Mutations at the interface between a nanobody and Cas2

The target is the CRISPR-associated endoribonuclease Cas2 from Bacillota: MSYRFMRILVMFDMPTFTLQDKKEYRLFRKYLISHGYLMMQRSIYIKLVLNQTNAAAAMKGLEKHKPNTGIVQVLTITEKQFSRMELLVGSVTSEVVDTTERMIIL

The starting binder is a nanobody: EVQLVESGGGLVQPGGSLTLSCAASGSSIIGKSLAWYRQAPGKKRELVAGILPSGRTYYADSVKGRFTISRDNAKNSVYLQMNSLRAEDTAVYYCAVPPPDVDLDDHWGQGTLVTVSS

Modelled complex:
């Protein structure tokens, strides 16, 4: 089996009007972080997986731990598709040098 | 910092209608969630209605079908249309901006009194 790296994008819009809403939000965020998702932007999380088997397992975990309210959307793309993402605003130099320990250039 | 001012409260007969308004200043409501809460004497404050930036709405079961939340981003305002009012709707109504960071406190208006009585 050849490796075909994929990215799983989780995008959500969850209400935070009640204490129960806030609890559901925190539980889902905690689930994502503890299962290898990184916050790419507010309410957008991304996970690198090694192949389709790992992607399918990740999707099963998301289905089992999904919140009861709001909207959660999941998109699985190849690493090649992800690498074509355009950064229209922000520093290209900081992104090229370090993707996990960003330096702020002033 | 956003500042919220509620208006439109008053005395109304059972079965009547009333429209509450909340004017925001100091910051735009674009991209923010907005909500109406109410507090009756001696009771905890409860959610009445909420609206997400997407326009998706949420209602307490006690007001579903009778109340409608709406927003006007151009006027930096949010509204609560209240129809078929009942005595149990008597409360001080508050406009609020729940922050996207669930660990931060909500921003609240000063409230407007709605009394439903014969």
């Amino acid at each position: 089996m050849s490796y075909r790296f994929m990215r799983i994008l989780v995008m959500f819009d969850m209400p935070t009007f009640t204490l129960q809403d806030k609890k559901e939000y925190r539980l889902f965020r905690k689930y994502l972080i503890s299962h290898g998702y990184l916050m790419m932007q507010r309410s957008i999380y991304i996970k690198l997986v090694l192949n389709q088997t790992n992607a399918a397992a990740a999707m099963k975990g998301l289905e089992k731990h999904k919140p009861n309210t709001g909207i959660v959307q999941v998109l699985t793309i190849t690493e090649k598709q992800f690498s074509r993402m355009e950064l229209l605003v922000g520093s290209v130099t900081s992104e090229v040098v370090d993707t996990t320990e960003r330096m702020i250039i002033l | 910092e956003v500042q919220l001012v509620e208006s439109g409260g008053g005395l109304v007969q059972p079965g009547g209608s009333l429209t509450l308004s909340c004017a925001a200043s100091g910051s735009s409501i674009i991209g923010k969630s907005l909500a109406w809460y109410r507090q009756a004497p001696g009771k905890k404050r409860e959610l009445v209605a909420g609206i997400l930036p997407s326009g998706r709405t949420y209602y307490a079961d006690s007001v579903k079908g009778r109340f409608t939340i709406s927003r006007d981003n151009a006027k930096n305002s949010v509204y609560l249309q209240m129809n078929s009012l009942r005595a149990e709707d008597t409360a001080v109504y508050y406009c609020a901006v729940p922050p996207p960071d669930v660990d931060l406190d909500d921003h609240w208006g000063q409230g407007t009194l709605v009394t439903v009585s014969s």

Residues are numbered sequentially along each chain, not by an antibody scheme. All structures here are predicted, and every binding outcome is computed from their interfaces rather than measured.

The site on Cas2 centres on a loop, M14 to T18, whose F17 is surrounded by residues from the nanobody's framework and all three of its complementarity-determining regions (CDRs). Target strand residues D13 and I71 meet CDR2, while CDR3 reaches loop residue R42 and a largely basic helical face formed by K22, Y25, R26 and R29. Each nanobody mutant is built on and compared with the baseline, the best design so far.

1. A35M lengthens a CDR1 alanine that rests against target F17. The mutant is predicted to bind worse and is discarded. No reliable complex emerges, possibly because methionine takes up space that the ring needs.

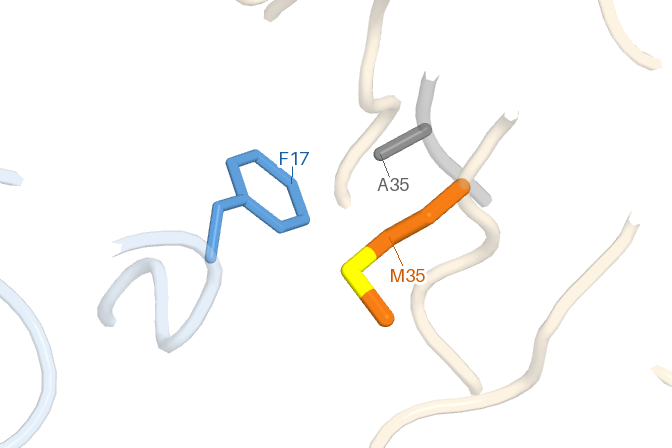
A35M beside target F17, with the old side chain gray, the new one orange and the target blue. Here and below, any dashes link polar atoms that lie close in one sampled model; some don't hold up in repeat predictions, and the text doesn't count them.

2. G50F and Y58F together alter CDR2, where the glycine grazes target F17 and the tyrosine lies against P15 and F17. The pair brings a predicted loss. The binding geometry becomes uncertain, and this mutant alone cannot separate the effect of the added ring from that of the missing hydroxyl.

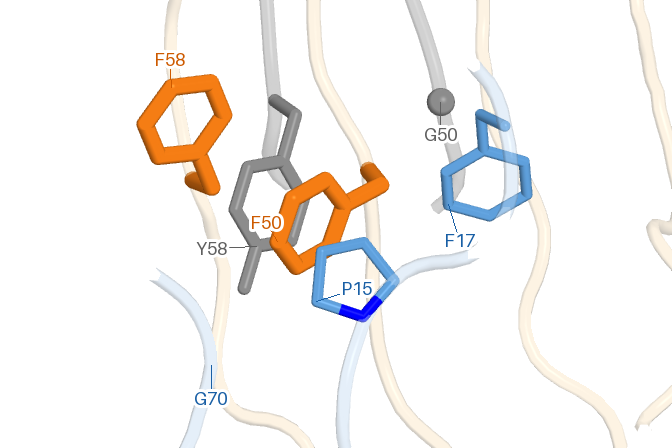
G50F and Y58F with target P15, F17 and G70.

3. Y58W enlarges the aromatic side chain that meets target P15 and F17. Predicted binding worsens. The new contacts cannot be assigned with confidence, but the broader indole may fit poorly against the target loop.

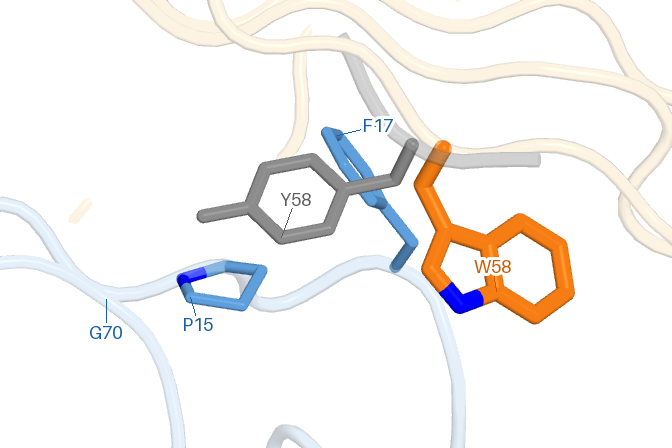
Y58W with target P15, F17 and G70.

4. K32Y replaces a CDR1 lysine that has no persistent contact with Cas2. The result is a predicted gain, and this mutant becomes the baseline. Tyrosine makes no stable contact either, so direct interactions do not explain the change. Removing a positive charge may ease the approach to a basic site.

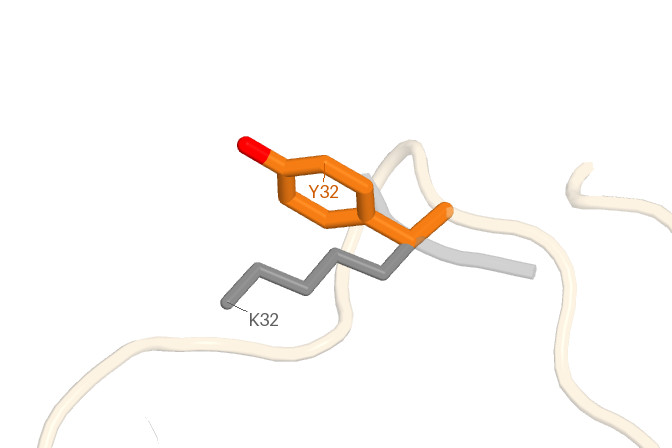
K32Y, with no target residue near enough to draw.

5. V102F puts a ring in place of the CDR3 valine that nestles among target T16, K22, Y25 and R26 and hydrogen-bonds to R26 through its backbone. This mutant is predicted to bind worse. Its placement is unresolved, and phenylalanine may simply be too large for the niche.

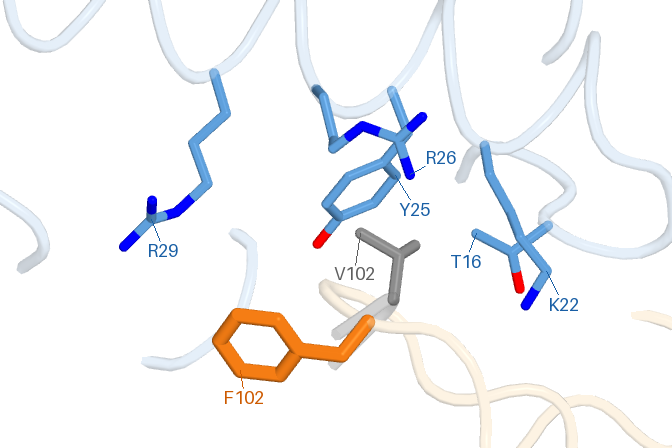
V102F among target T16, K22, Y25, R26 and R29.

6. D103S removes the CDR3 carboxylate that forms salt bridges with target R26 and R29. A predicted loss follows. Serine holds neither arginine, and nearby contacts shift: the backbones of binder P98 and P99 gain hydrogen bonds to target T16 and K22, respectively, while binder V102 leaves target T16 and Y25. The new bonds apparently cannot replace the charge pairing.

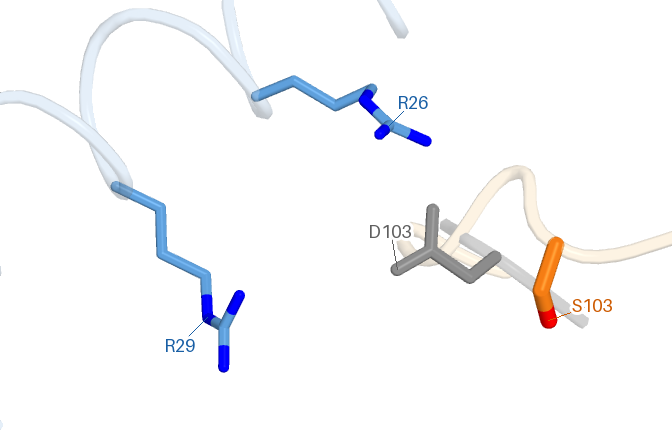
D103S with target R26 and R29.

7. G50F, now alone, adds a ring at the glycine that lightly touches target F17. The predicted loss is large, and no dependable binding mode remains. Glycine probably leaves room for the target's own ring by having no side chain.

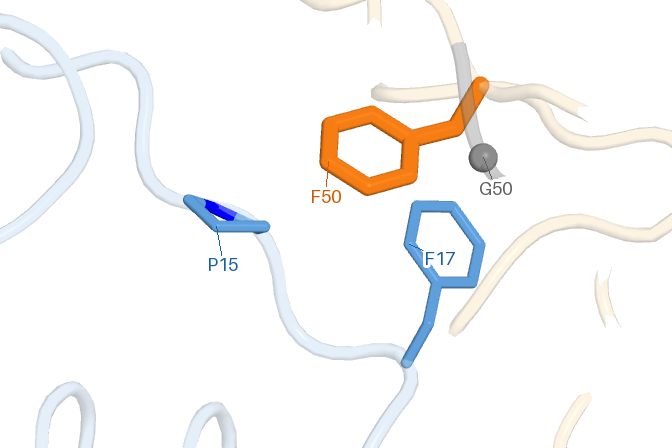
G50F beside target P15 and F17.

8. S33L exchanges a small CDR1 serine, in contact with target F17, for leucine. The mutant is predicted to bind worse than the baseline. Its arrangement on Cas2 is uncertain, so crowding of the target loop is only a plausible explanation.

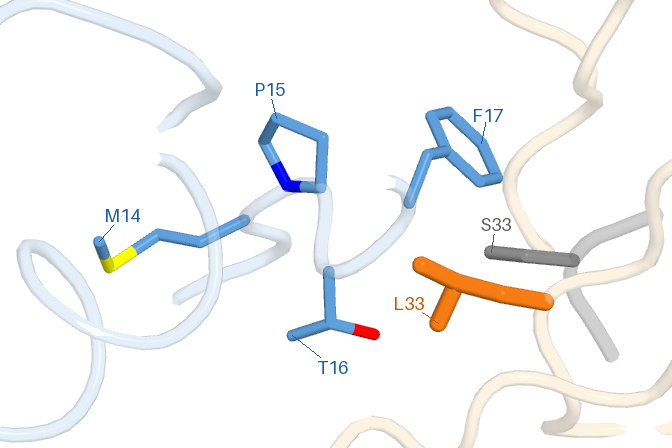
S33L with target M14, P15, T16 and F17.

9. P98I replaces a CDR3 proline that sits against target F17. The mutant is predicted to bind far better and becomes the baseline, carrying K32Y with it. Isoleucine keeps the F17 contact, and binder R56 gains a salt bridge to target D13, although binder S33, L52 and V102 each lose some packing. The branched side chain may fit the ring better, or release from proline's backbone constraint may let the interface settle differently.

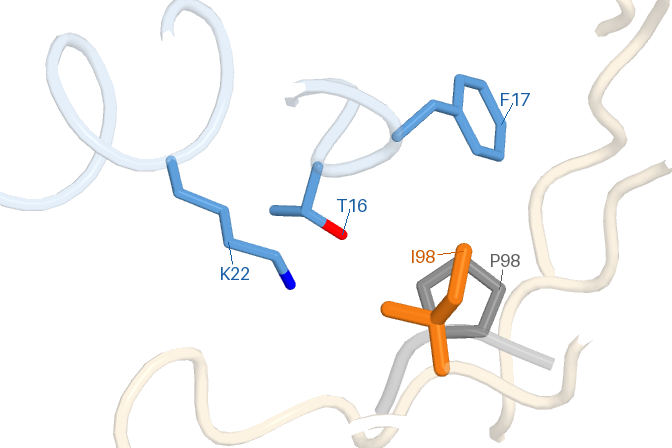
P98I with target T16, F17 and K22.

10. P100R introduces a positive charge at the CDR3 proline that leans on target R42. The outcome is a predicted loss. The new arginine still touches R42, but repulsion between the two probably outweighs both that packing and the renewed contact of binder S33 with target F17.

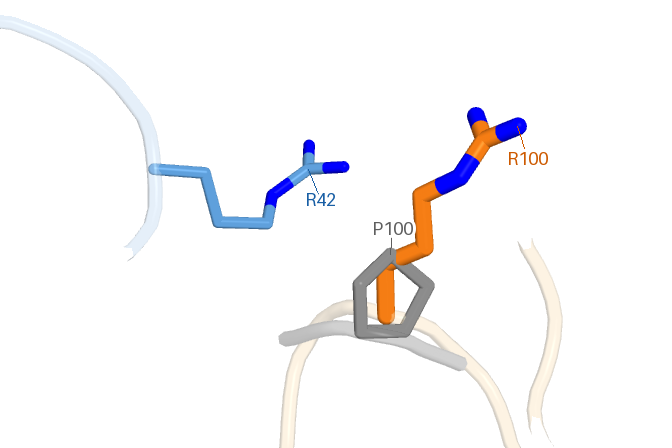
P100R beside target R42.

11. G55L adds a hydrophobic side chain at a CDR2 position with no lasting target contact. Predicted binding is essentially unchanged, and the baseline stands. Leucine also finds no partner on Cas2, which probably accounts for its neutrality.

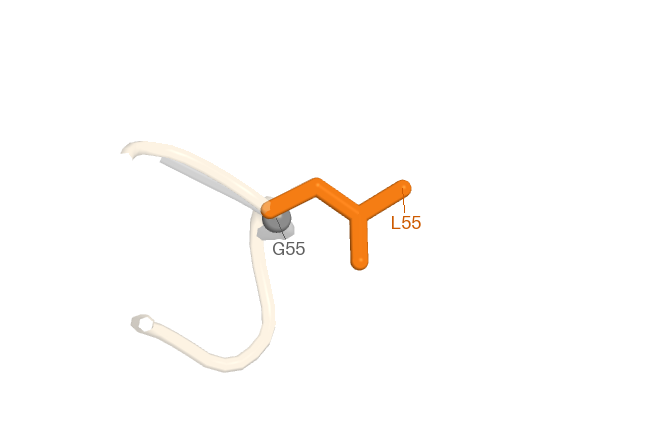
G55L, with no target residue close enough to show.

12. R56Y replaces the CDR2 arginine that pairs with target D13 and rests on I71. This mutant is predicted to bind far worse. Tyrosine keeps neither interaction, and new packing between binder Y37 and target F17 does not make up the difference. Arginine's charge and reach both seem useful here.

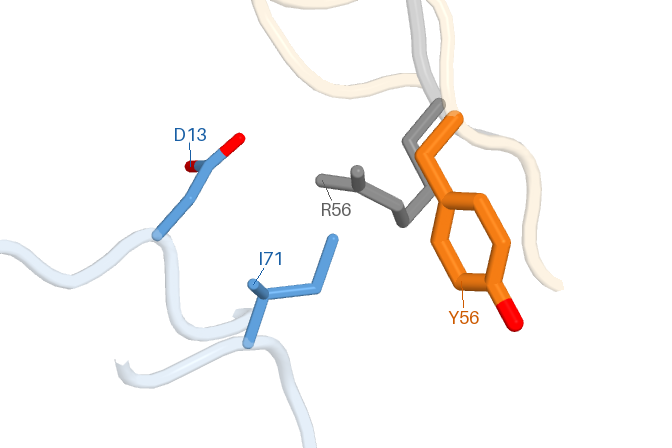
R56Y with target D13 and I71.

13. S33I places a branched side chain at the serine that, in the current baseline, only brushes target T16 and F17. Binding is predicted to weaken. Isoleucine does pack against F17, and binder L52 regains target P15, but framework residue L47 loses target T18. As with leucine, extra bulk here may disturb the seating of the loop.

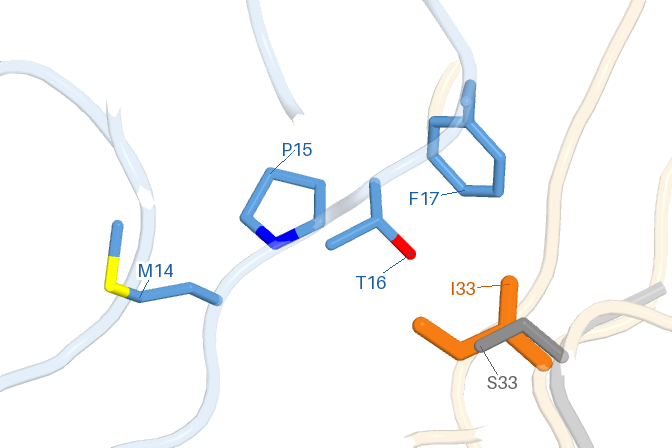
S33I with target M14, P15, T16 and F17.

14. G31D in CDR1 and L104A in CDR3 change two residues that lack steady contact with Cas2. Together they give a predicted gain, and both enter the baseline. Neither new residue engages the target, yet binder L52 and V102 recover their packing on target P15 and K22, respectively. The effect may be indirect, through loop shape or overall charge, and cannot be credited to either mutation alone.

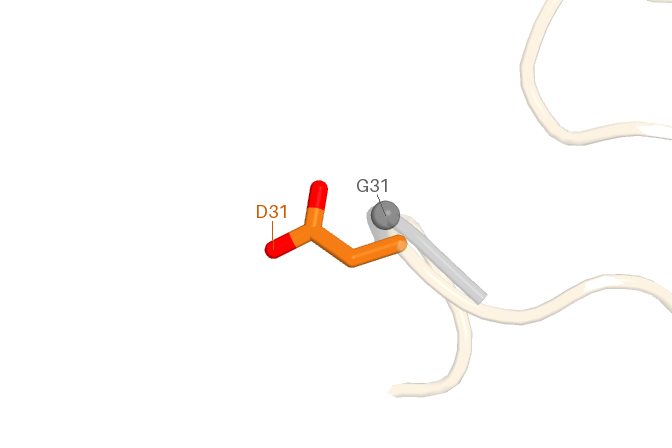
G31D, with no target residue within drawing range.

15. V102W substitutes tryptophan for the valine lodged among target T16, K22, Y25 and R26. A large predicted loss results. Tryptophan retains only Y25, the backbone hydrogen bond to R26 disappears, and neighbouring binder D103 loses its salt bridges to target R26 and R29. Taken with V102F, this suggests that a large ring pushes CDR3 off the helical face.

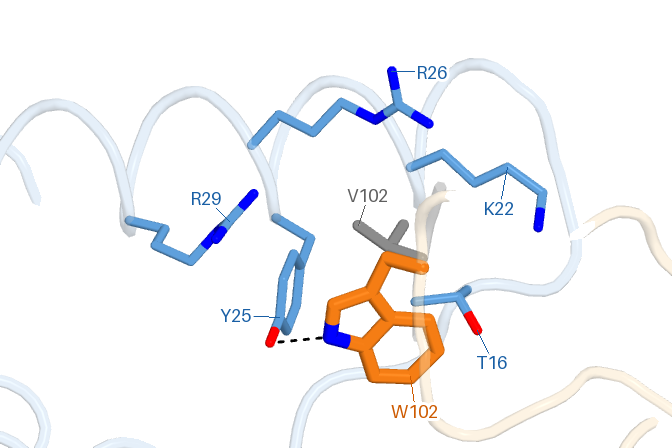
V102W among target T16, K22, Y25, R26 and R29.

16. L52N and P100Y replace the CDR2 leucine lying across target D13, P15 and F17 and the proline touching target R42. The double mutant is predicted to bind worse. Asparagine trades its packing for a hydrogen bond to D13, while tyrosine keeps R42 and hydrogen-bonds to target Y25 and the backbone of S43. Binder V102 also loses target K22. Lost packing may outweigh the added bonds, though the two mutations' shares are unknown.

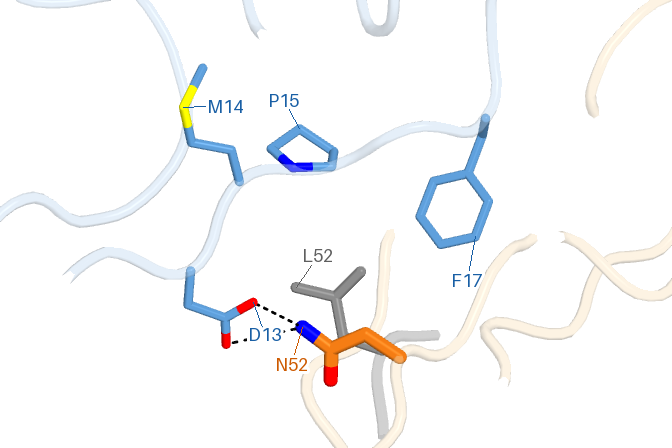
L52N with target D13, M14, P15 and F17.

17. L52T shortens the same leucine, which spans target D13, P15 and F17. The change yields a predicted loss. Threonine reaches only F17, suggesting that a longer nonpolar side chain covers this stretch of Cas2 more effectively.

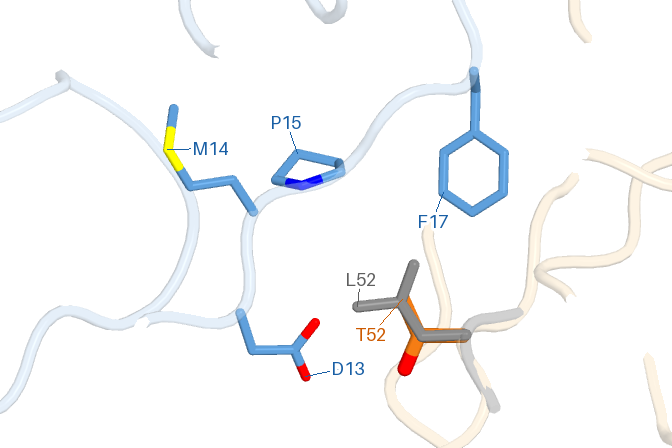
L52T with target D13, M14, P15 and F17.

18. G50W installs an indole at the glycine on the edge of target F17. The mutant is predicted to bind far worse and has no well-defined placement. The agreement with G50F supports the inference that this space cannot accommodate a ring from the binder.

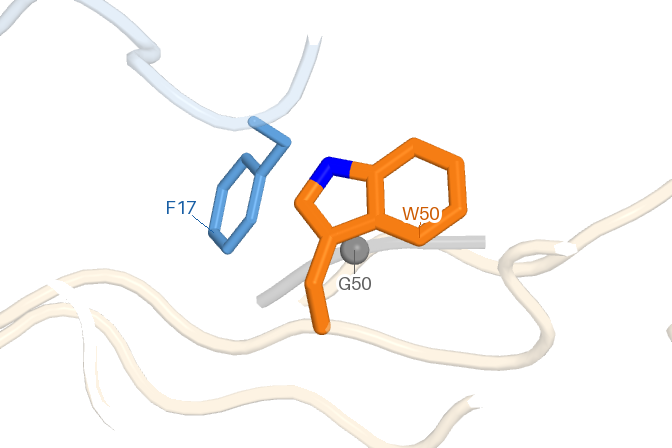
G50W beside target F17.

19. S54D changes the CDR2 serine that hydrogen-bonds to target D13, and D101S changes a CDR3 aspartate in marginal contact with target R42. The combination produces a large predicted loss. The new aspartate sits near the like charge of D13, the new serine has no stable partner, and binder L52 and V102 lose target P15 and K22. Repulsion in place of a hydrogen bond is a likely cause, but D101S may contribute.

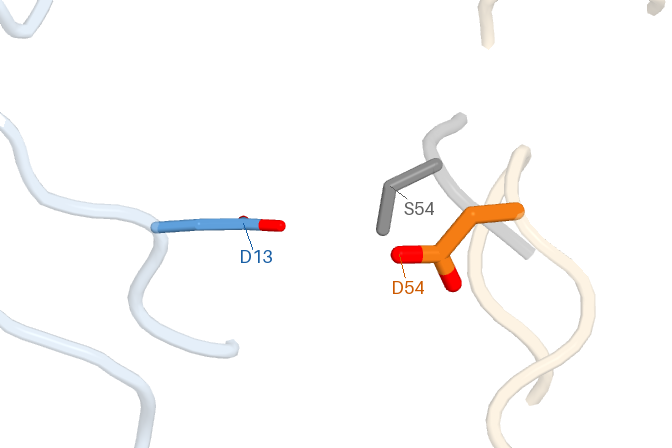
S54D beside target D13.

The best design overall is mutant 14, which carries G31D, K32Y, P98I and L104A. It has a confidently modelled interface and is predicted to bind far better than the starting nanobody.

Its sequence is: EVQLVESGGGLVQPGGSLTLSCAASGSSIIDYSLAWYRQAPGKKRELVAGILPSGRTYYADSVKGRFTISRDNAKNSVYLQMNSLRAEDTAVYYCAVIPPDVDADDHWGQGTLVTVSS

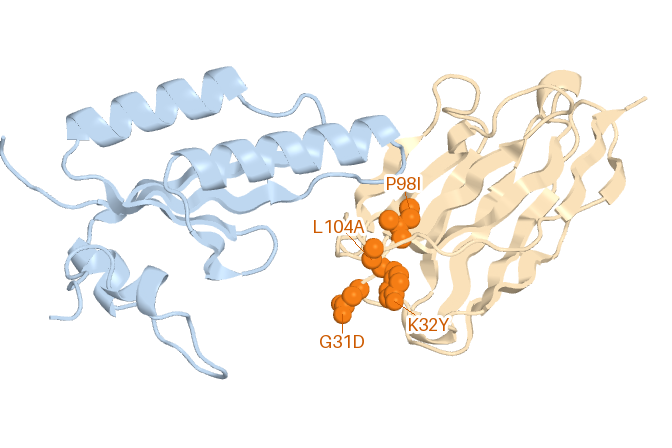
The final complex, with Cas2 pale blue, the nanobody pale orange and the side chains of G31D, K32Y, P98I and L104A as orange spheres.

The predictions favor a binder that encloses target F17 without crowding it. Binder L47, L52, Y58 and I98 supply hydrophobic packing, Y37 hydrogen-bonds to the F17 backbone, and S33, A35 and G50 do best left small. Isoleucine is strongly preferred to proline at 98. Against the helical face, position 102 suits a compact nonpolar residue such as valine.

Around this core, the predictions favor complementary polar groups: binder S54 and R56 offer a hydroxyl and a positive charge to target D13, binder D103 pairs with target R26 and R29, and binder D106 pairs with target K22. Away from direct contact, binder Y32 and the combination of D31 and A104 are also favored. The changes to avoid are added bulk at 33, 35, 50, 58 or 102, a shorter polar residue at 52, removal of the salt bridges at 56 or 103, and like charges beside target R42 or, probably, D13.